# Reading an antibody interface with a HicA family toxin

Our target is a type II toxin-antitoxin system HicA family toxin: MPKLGPISLRVFIARMKKFGFAGPHQEGKHPYMVKETVTLTVPNPHDGEISQDLLIRLLRQAGITRAEWMNWEG

We start from this antibody Fv, numbered sequentially along each chain: VH: QVQLVQSGAEVKKPGSSVKVSCKASGYTFSPNAISWVRQAPGQGLEYLGIIIIIVDKANYNEKFKGRVTITADKSTSTAYMELSSLRSEDTAVYYCARSTHDVSGSLVAMDVWGQGTMVTVSS VL: DVVMTQSPLSLPVTLGQPASISCRSSQSIPEDSPYQGLYWFQQRPGQSPRRLIYKFSNRDSGVPDRFSGSGSGTDFTLKISRVEAEDVGVYYCMQFRGSRFTFGQGTKLEIK

Co-folded model of the target and the binder:
Amino acid sequence: MPKLGPISLRVFIARMKKFGFAGPHQEGKHPYMVKETVTLTVPNPHDGEISQDLLIRLLRQAGITRAEWMNWEG
Amino acid sequence: QVQLVQSGAEVKKPGSSVKVSCKASGYTFSPNAISWVRQAPGQGLEYLGIIIIIVDKANYNEKFKGRVTITADKSTSTAYMELSSLRSEDTAVYYCARSTHDVSGSLVAMDVWGQGTMVTVSS
Amino acid sequence: DVVMTQSPLSLPVTLGQPASISCRSSQSIPEDSPYQGLYWFQQRPGQSPRRLIYKFSNRDSGVPDRFSGSGSGTDFTLKISRVEAEDVGVYYCMQFRGSRFTFGQGTKLEIK
């Protein structure tokens, strides 16, 4: 089973748009992305990179399965 | 105390429009949503639409075919629902209801309801 | 759209006895989707609706524990373990999917 790797914030945002998320939108301290009724707070990682653990949590919040996420590149 | 207070009852003629307001208080308005639901006399609940206030985007029940417009004014913490080309079958009580998001960003629907606004459409 | 079908539509119940209201959806409603949910509302005579159960089985604050929601897939049930006089009213199930919400027809609970 291929492992989810860390990714840059920029790559994460770009791919979320391909899954139908709009944004990022800035209101208040953190930007967010929205799809239908789901609002997702965009992280601000210290080194600009989203860890594997954070990515797993974000995908779950967004309703994107690991298979969907990994298969997007194929 | 979270409250949604709606505008007063209206009597309208067929073919006209009505705009119902829903003033929110006791919570932070913009990160939440407002849904609109109506109830004709002696009938059940019927969904009209929702506005996701933070992105200013409304979604509608297809049944109304562009007759409904839902907006929000963040500066006054007020949502609006406008229904055009009124017919007698649009006679109903119109409710607004707040929807929130949980810590994961998922919608949690309709926890607080307004008192309702009676709209009567008659010639 | 997802059609929500309630049964019974009229439910006369003796005080202190249990009551059960069924709600069936035309499409499966997954519990693990952030885009979908199943809800129960109570509308007492002359009042606005009140949320009882959110996200399938979670009881709202202030809702007595005699109310419980259960079910999965296409079949959902609201149970009242012992009906009290204050429970008179109409009960609605509701689902949402994305930005689309649909209510059941309502079940009128009466004391006989």

Nothing here comes from an experiment: every structure and every effect on binding is a model's prediction.

## Heavy-chain P31I

We begin with heavy-chain P31I, in CDR-H1, which is predicted to enhance affinity. Proline makes no steady contact here, whereas isoleucine rests against target E27 and Y32, although heavy-chain I54 gives up its contact with that glutamate. The branched side chain probably helps by covering more of these strand residues. This variant becomes our working design.

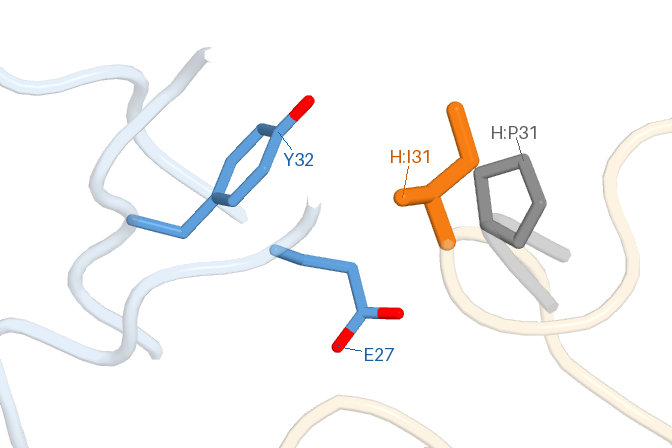
Heavy-chain P31I beside target E27 and Y32, with the old side chain gray, the new one orange and target residues blue. Throughout, dashed lines are the polar contacts of just the one model drawn; a bond that most other predictions lack is treated as absent in the text.

## Light-chain F96R

For light-chain F96R, in CDR-L3, the model reports severely impaired binding. The phenylalanine only grazes target T37, yet with arginine the antibody cannot be placed reliably. So light a contact hardly explains the loss; perhaps the site tolerates charge poorly. We keep phenylalanine.

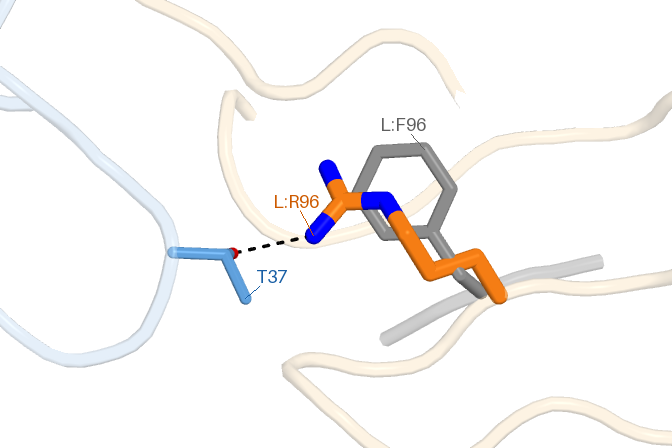
Light-chain F96R beside target T37.

## Light-chain F96A + S99M

On light-chain F96A + S99M, the computed call is far worse. Both original CDR-L3 residues brush target T37, and the serine also brushes target E36. The variant has no trustworthy bound structure. Removing the ring may leave a gap that unsettles the loop, but we cannot separate that from the methionine's effect. Neither change stays.

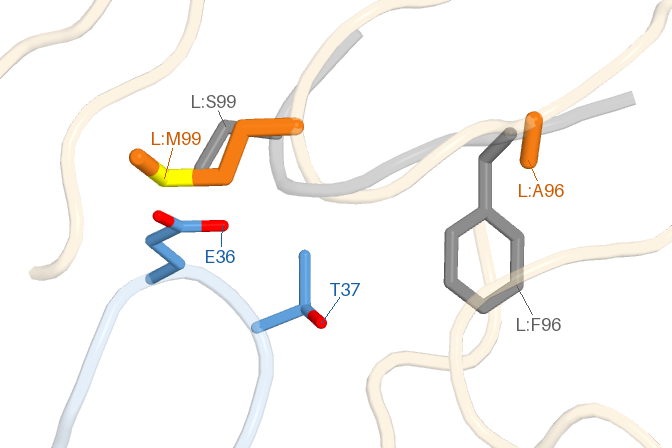
Light-chain F96A + S99M near target E36 and T37.

## Light-chain P34Q + Y35E

For light-chain P34Q + Y35E, binding is expected to deteriorate sharply. In CDR-L1, the proline lies against target V38 and G63. The tyrosine spans target K35, E36, V38 and A62, and hydrogen-bonds to that alanine's backbone. The new contacts are uncertain, but flexible polar side chains plausibly lose this fit, and glutamate may repel target E36. We leave both changes behind.

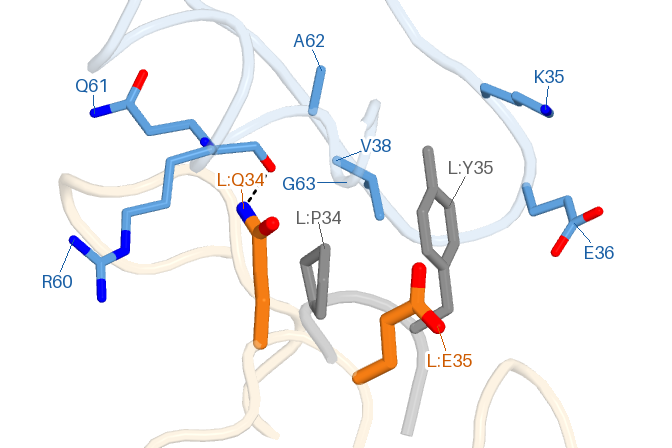
Light-chain P34Q + Y35E among target residues including K35, E36, V38, A62 and G63.

## Heavy-chain H101N + light-chain Y35Q

With heavy-chain H101N + light-chain Y35Q, predicted binding is greatly weakened relative to the working design. The histidine, in CDR-H3, hydrogen-bonds to the backbone of target T37 and leans on target T39. Both it and the CDR-L1 tyrosine become amides, and no dependable complex emerges. Amides can still hydrogen-bond, so ring shape or reach may be what is missing. We take neither.

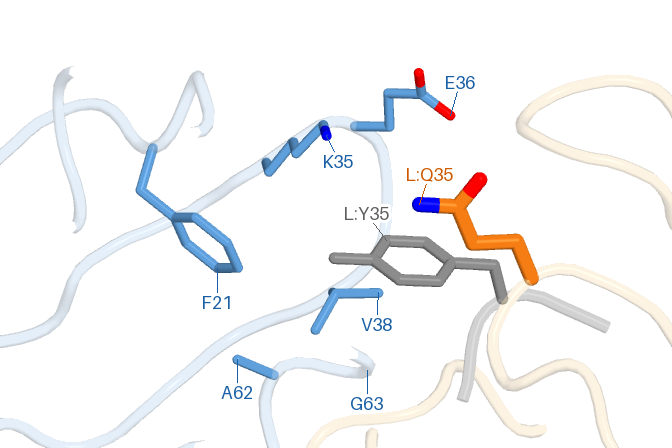
Light-chain Y35Q with target F21, K35, E36, V38, A62 and G63.

## Heavy-chain I54Y

If we give the binder heavy-chain I54Y, we expect it to bind far worse. This CDR-H2 isoleucine sits against target Y32 and T39, and with tyrosine the model cannot settle on a binding arrangement. The larger ring may simply not fit against these strands. Isoleucine stays.

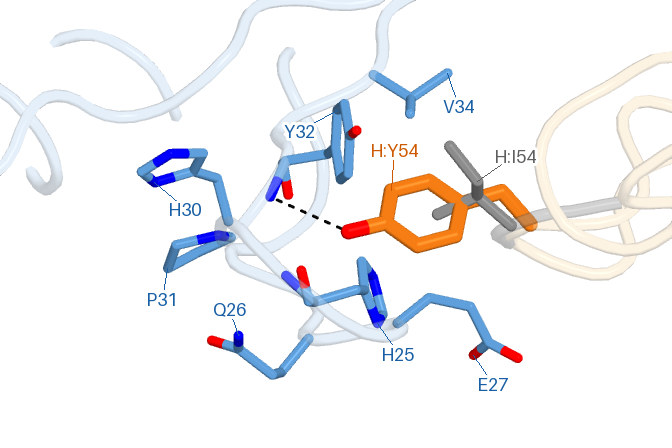
Heavy-chain I54Y near target residues including H25, E27, Y32 and V34.

## Heavy-chain S30A + light-chain Y35A

Heavy-chain S30A + light-chain Y35A is predicted to reduce affinity steeply. The CDR-H1 serine touches and hydrogen-bonds to target E27, while the CDR-L1 tyrosine covers the patch around target V38. We have no reliable new contacts, but alanine supplies neither hydroxyl nor ring, and either loss could matter. The working design stands.

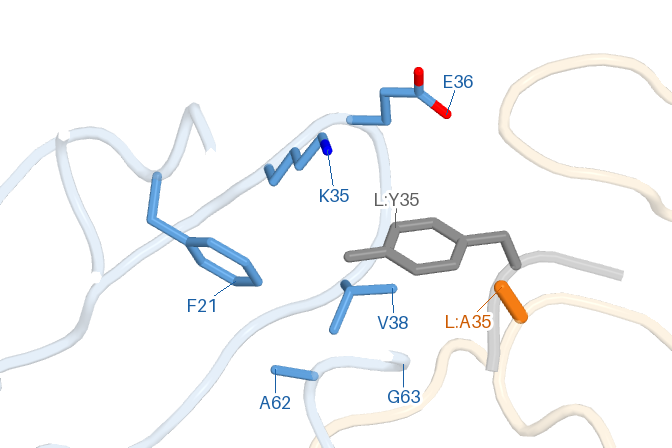
Light-chain Y35A with target F21, K35, E36, V38, A62 and G63.

## Heavy-chain S30Y

For heavy-chain S30Y, the model returns impaired binding. Tyrosine still touches target E27, but the serine's hydrogen bond is gone. Next door, heavy-chain I31 also loses its contacts with target E27 and Y32. So the added bulk seems to cost both a polar interaction and a neighbor's packing. We keep serine.

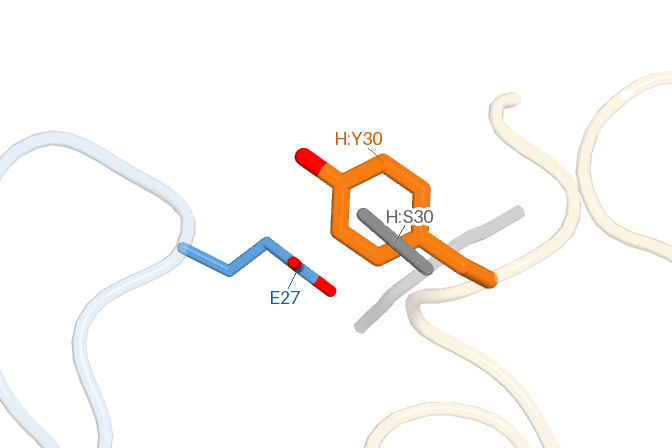
Heavy-chain S30Y beside target E27.

## Heavy-chain I52Y

For heavy-chain I52Y, in CDR-H2, the prediction is much worse binding. Isoleucine nestles against T37 in a target loop, while the tyrosine variant cannot be positioned with confidence. Crowding of that loop is a reasonable guess, and we drop the change.

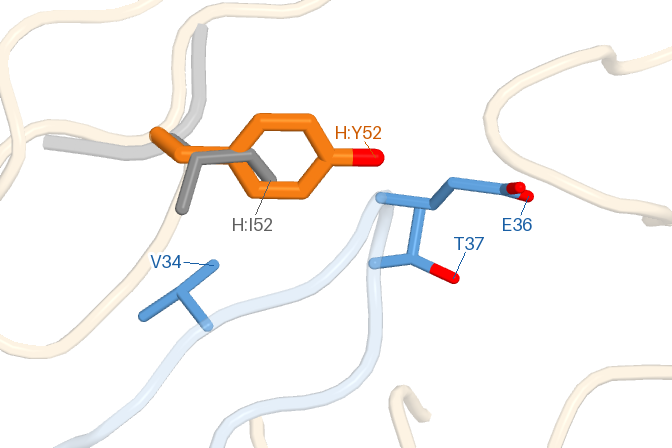
Heavy-chain I52Y, laid onto the earlier design's pose, near target V34, E36 and T37.

## Heavy-chain S104G

In the heavy-chain S104G variant, binding is expected to improve. This CDR-H3 serine rests on Q61 in a target helix; glycine only skims target L40 and Q61. The contacts alone do not explain the gain. Possibly a more flexible backbone helps neighboring heavy-chain G105 pair with target T39. The change joins heavy-chain P31I in the working design.

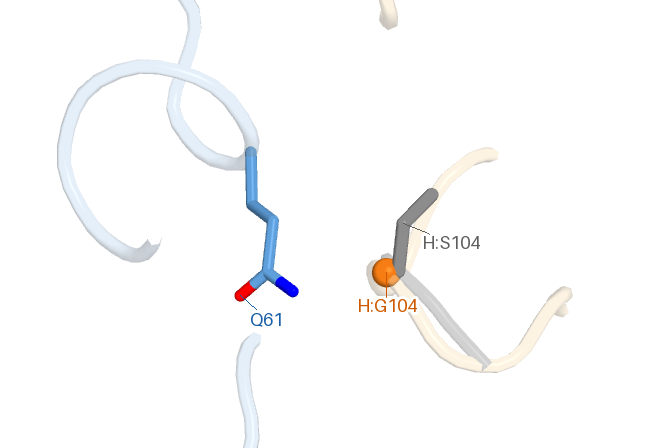
Heavy-chain S104G beside target Q61.

## Light-chain G98K

With light-chain G98K, predicted binding is about level with the working design. Glycine in this CDR-L3 position lightly touches target E36 and T37, and lysine only grazes the glutamate. You might expect a salt bridge from opposite charges, but none appears. The working design is unchanged.

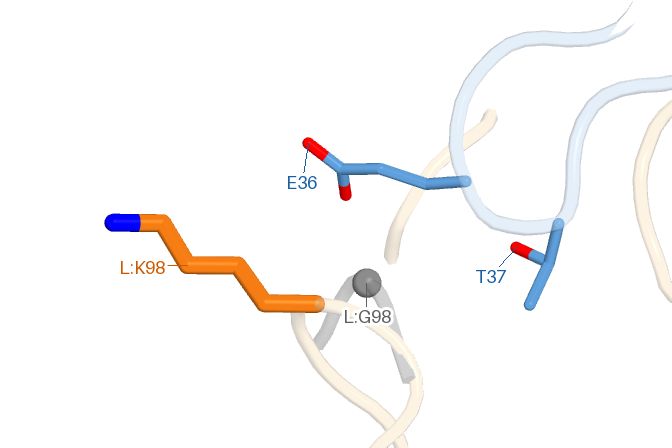
Light-chain G98K near target E36 and T37.

## Light-chain P34T

Give the binder light-chain P34T, and it is predicted to bind far worse. The proline now contacts target V38, Q61 and G63; with threonine, the bound arrangement is unresolved. This single change shows that the position matters in its own right, perhaps because proline both packs and holds CDR-L1 in shape. Proline stays.

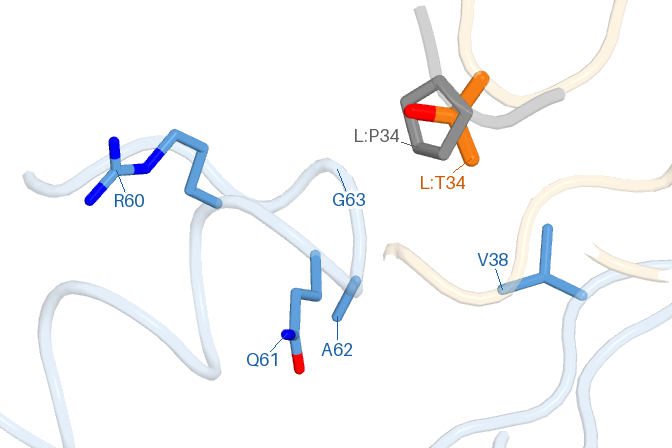
Light-chain P34T with target V38, R60, Q61, A62 and G63.

## Heavy-chain L107T

Heavy-chain L107T, in CDR-H3, is computed to lower affinity greatly. Threonine keeps leucine's packing against target T37 and adds hydrogen bonds to that residue's side chain and backbone. Heavy-chain I54 also gains contact with target E27, and light-chain F96 with target T37. But notice what disappears: the backbone hydrogen bond between heavy-chain G105 and target T39. That pairing may be worth more than everything gained. We keep leucine.

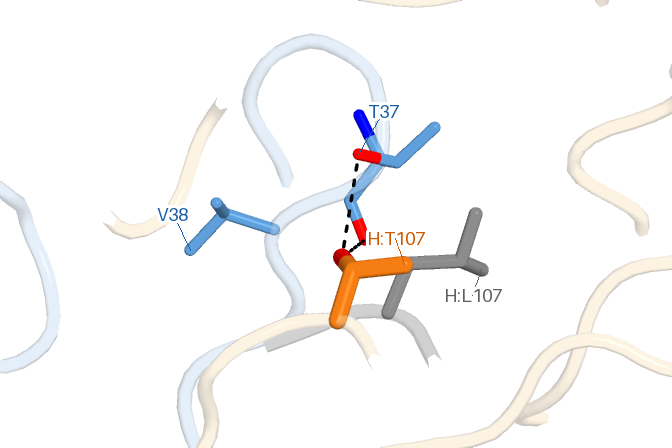
Heavy-chain L107T beside target T37 and V38.

## Heavy-chain G105T + light-chain P34M

For heavy-chain G105T + light-chain P34M, the model gives badly impaired binding. The CDR-H3 glycine pairs with the backbone of target T39, and the CDR-L1 proline meets target V38, Q61 and G63. Their replacements yield no convincing complex. Both loops may change shape, though we cannot apportion the blame. Neither change is carried forward.

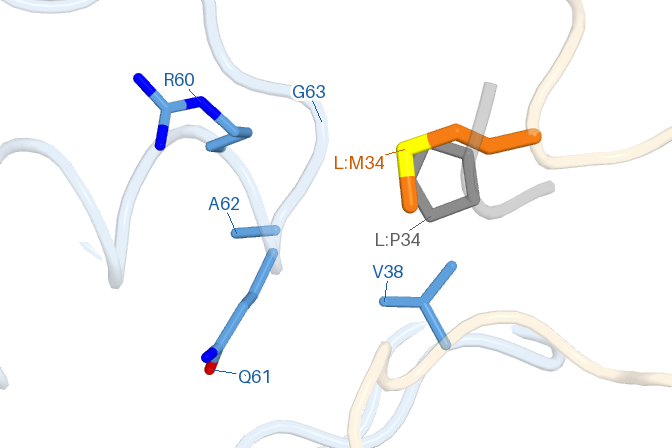
Light-chain P34M with target V38, R60, Q61, A62 and G63.

## Light-chain F96L + G98K

On light-chain F96L + G98K, the computed call is better. Leucine settles against target T37, which phenylalanine only brushed. Lysine again skims target E36, without glycine's faint touch on target T37. Since lysine alone makes little predicted difference, leucine's fit is the likelier cause, although the two could cooperate. Both enter the working design.

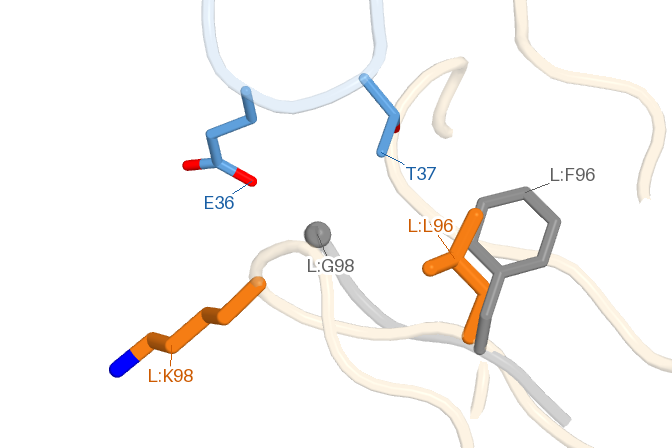
Light-chain F96L + G98K near target E36 and T37.

## Heavy-chain H101S + G105T

For heavy-chain H101S + G105T, binding is expected to fall off sharply. Serine loses histidine's hydrogen bonds to target T37 and T39, and scarcely reaches the latter. Threonine loses glycine's backbone bond to target T39 and merely grazes target Q61. Heavy-chain I54 picks up target E27, apparently too little to offset the loosened CDR-H3. We set both changes aside.

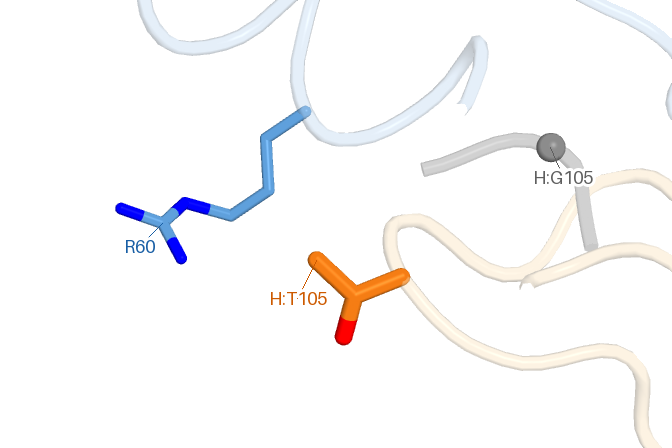
Heavy-chain G105T near target R60, with the old binder laid onto the new pose.

## Heavy-chain L107H

With heavy-chain L107H, predicted binding is weaker than in the working design. Histidine only brushes target T37, where leucine fits closely, and heavy-chain G105 loses its backbone bond to target T39. Threonine here costs the same bond, which suggests that leucine helps align CDR-H3 with the target strand. Leucine stays.

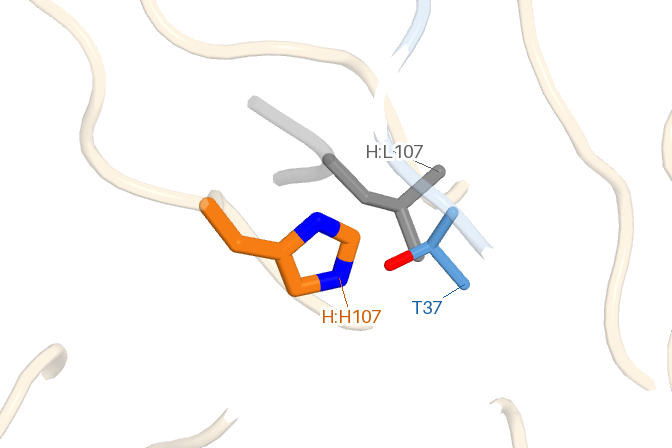
Heavy-chain L107H beside target T37.

## Heavy-chain I54P + V55L

If the binder receives heavy-chain I54P + V55L, we expect it to bind much worse. In CDR-H2, position 54 keeps target Y32 but trades target H25 for V34, while position 55 keeps target V34 and also loses H25.

Elsewhere, packing is lost between heavy-chain S30 and target E27, heavy-chain I52 and target T37, and light-chain Y35 and target A62. Heavy-chain L107 gains a backbone bond to target T37. Such scattered effects suggest a shift across the interface, which we cannot assign to either change alone. We keep neither.

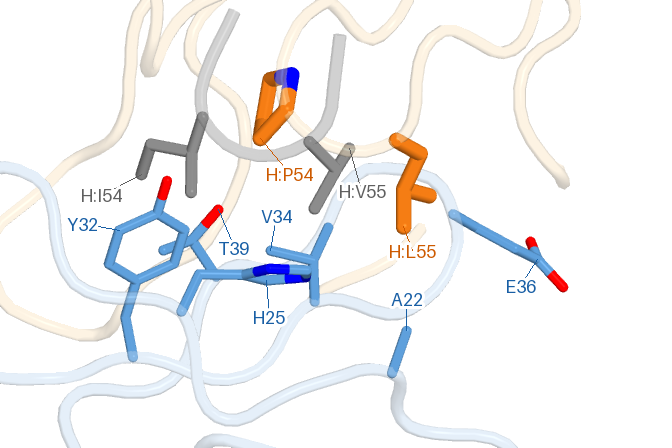
Heavy-chain I54P + V55L near target residues including H25, Y32 and V34.

## Heavy-chain P31I + S104G with light-chain F96L + G98K

Our best design carries these four changes. It has a confidently modelled interface and is predicted to bind far better than the starting antibody.

Here is its sequence: VH: QVQLVQSGAEVKKPGSSVKVSCKASGYTFSINAISWVRQAPGQGLEYLGIIIIIVDKANYNEKFKGRVTITADKSTSTAYMELSSLRSEDTAVYYCARSTHDVGGSLVAMDVWGQGTMVTVSS VL: DVVMTQSPLSLPVTLGQPASISCRSSQSIPEDSPYQGLYWFQQRPGQSPRRLIYKFSNRDSGVPDRFSGSGSGTDFTLKISRVEAEDVGVYYCMQLRKSRFTFGQGTKLEIK

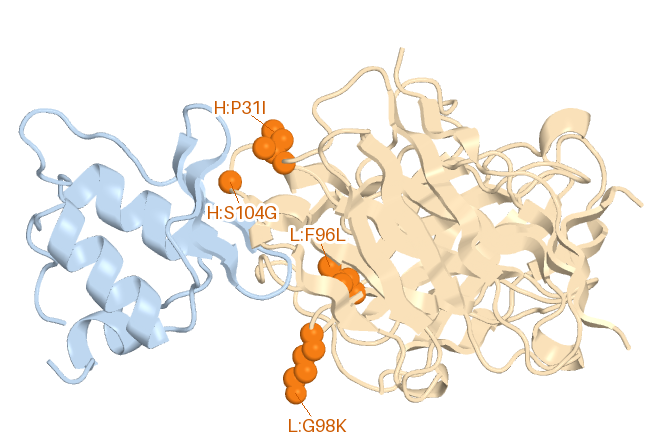
The whole final complex, with the target pale blue, the binder pale orange and side chains that differ from the start as orange spheres.

So what does this target want? At target T37 and T39, the predictions favor a CDR-H3 that hydrogen-bonds to the backbone, using heavy-chain H101 and G105, with glycine at 104 and leucine at 107. They also favor medium-sized aliphatic side chains around target T37: heavy-chain I52 and L107, and probably light-chain L96.

Along the strands bearing target H25, E27, Y32 and V34, the preference is for branched hydrophobic residues at heavy-chain 31, 54 and 55. Target E27 also takes a hydrogen bond from the small heavy-chain S30 and a salt bridge from framework heavy-chain K74, which no variant tests.

Around target V38, A62 and G63, the predictions favor the rings of light-chain P34 and Y35, though the tyrosine is only ever replaced alongside another change.

They disfavor tyrosine's bulk at heavy-chain 30, 52 and 54, arginine at light-chain 96, and polar replacements for heavy-chain L107 or light-chain P34. And they warn against judging a change by its added contacts, especially when the backbone pairing with target T39 is the price.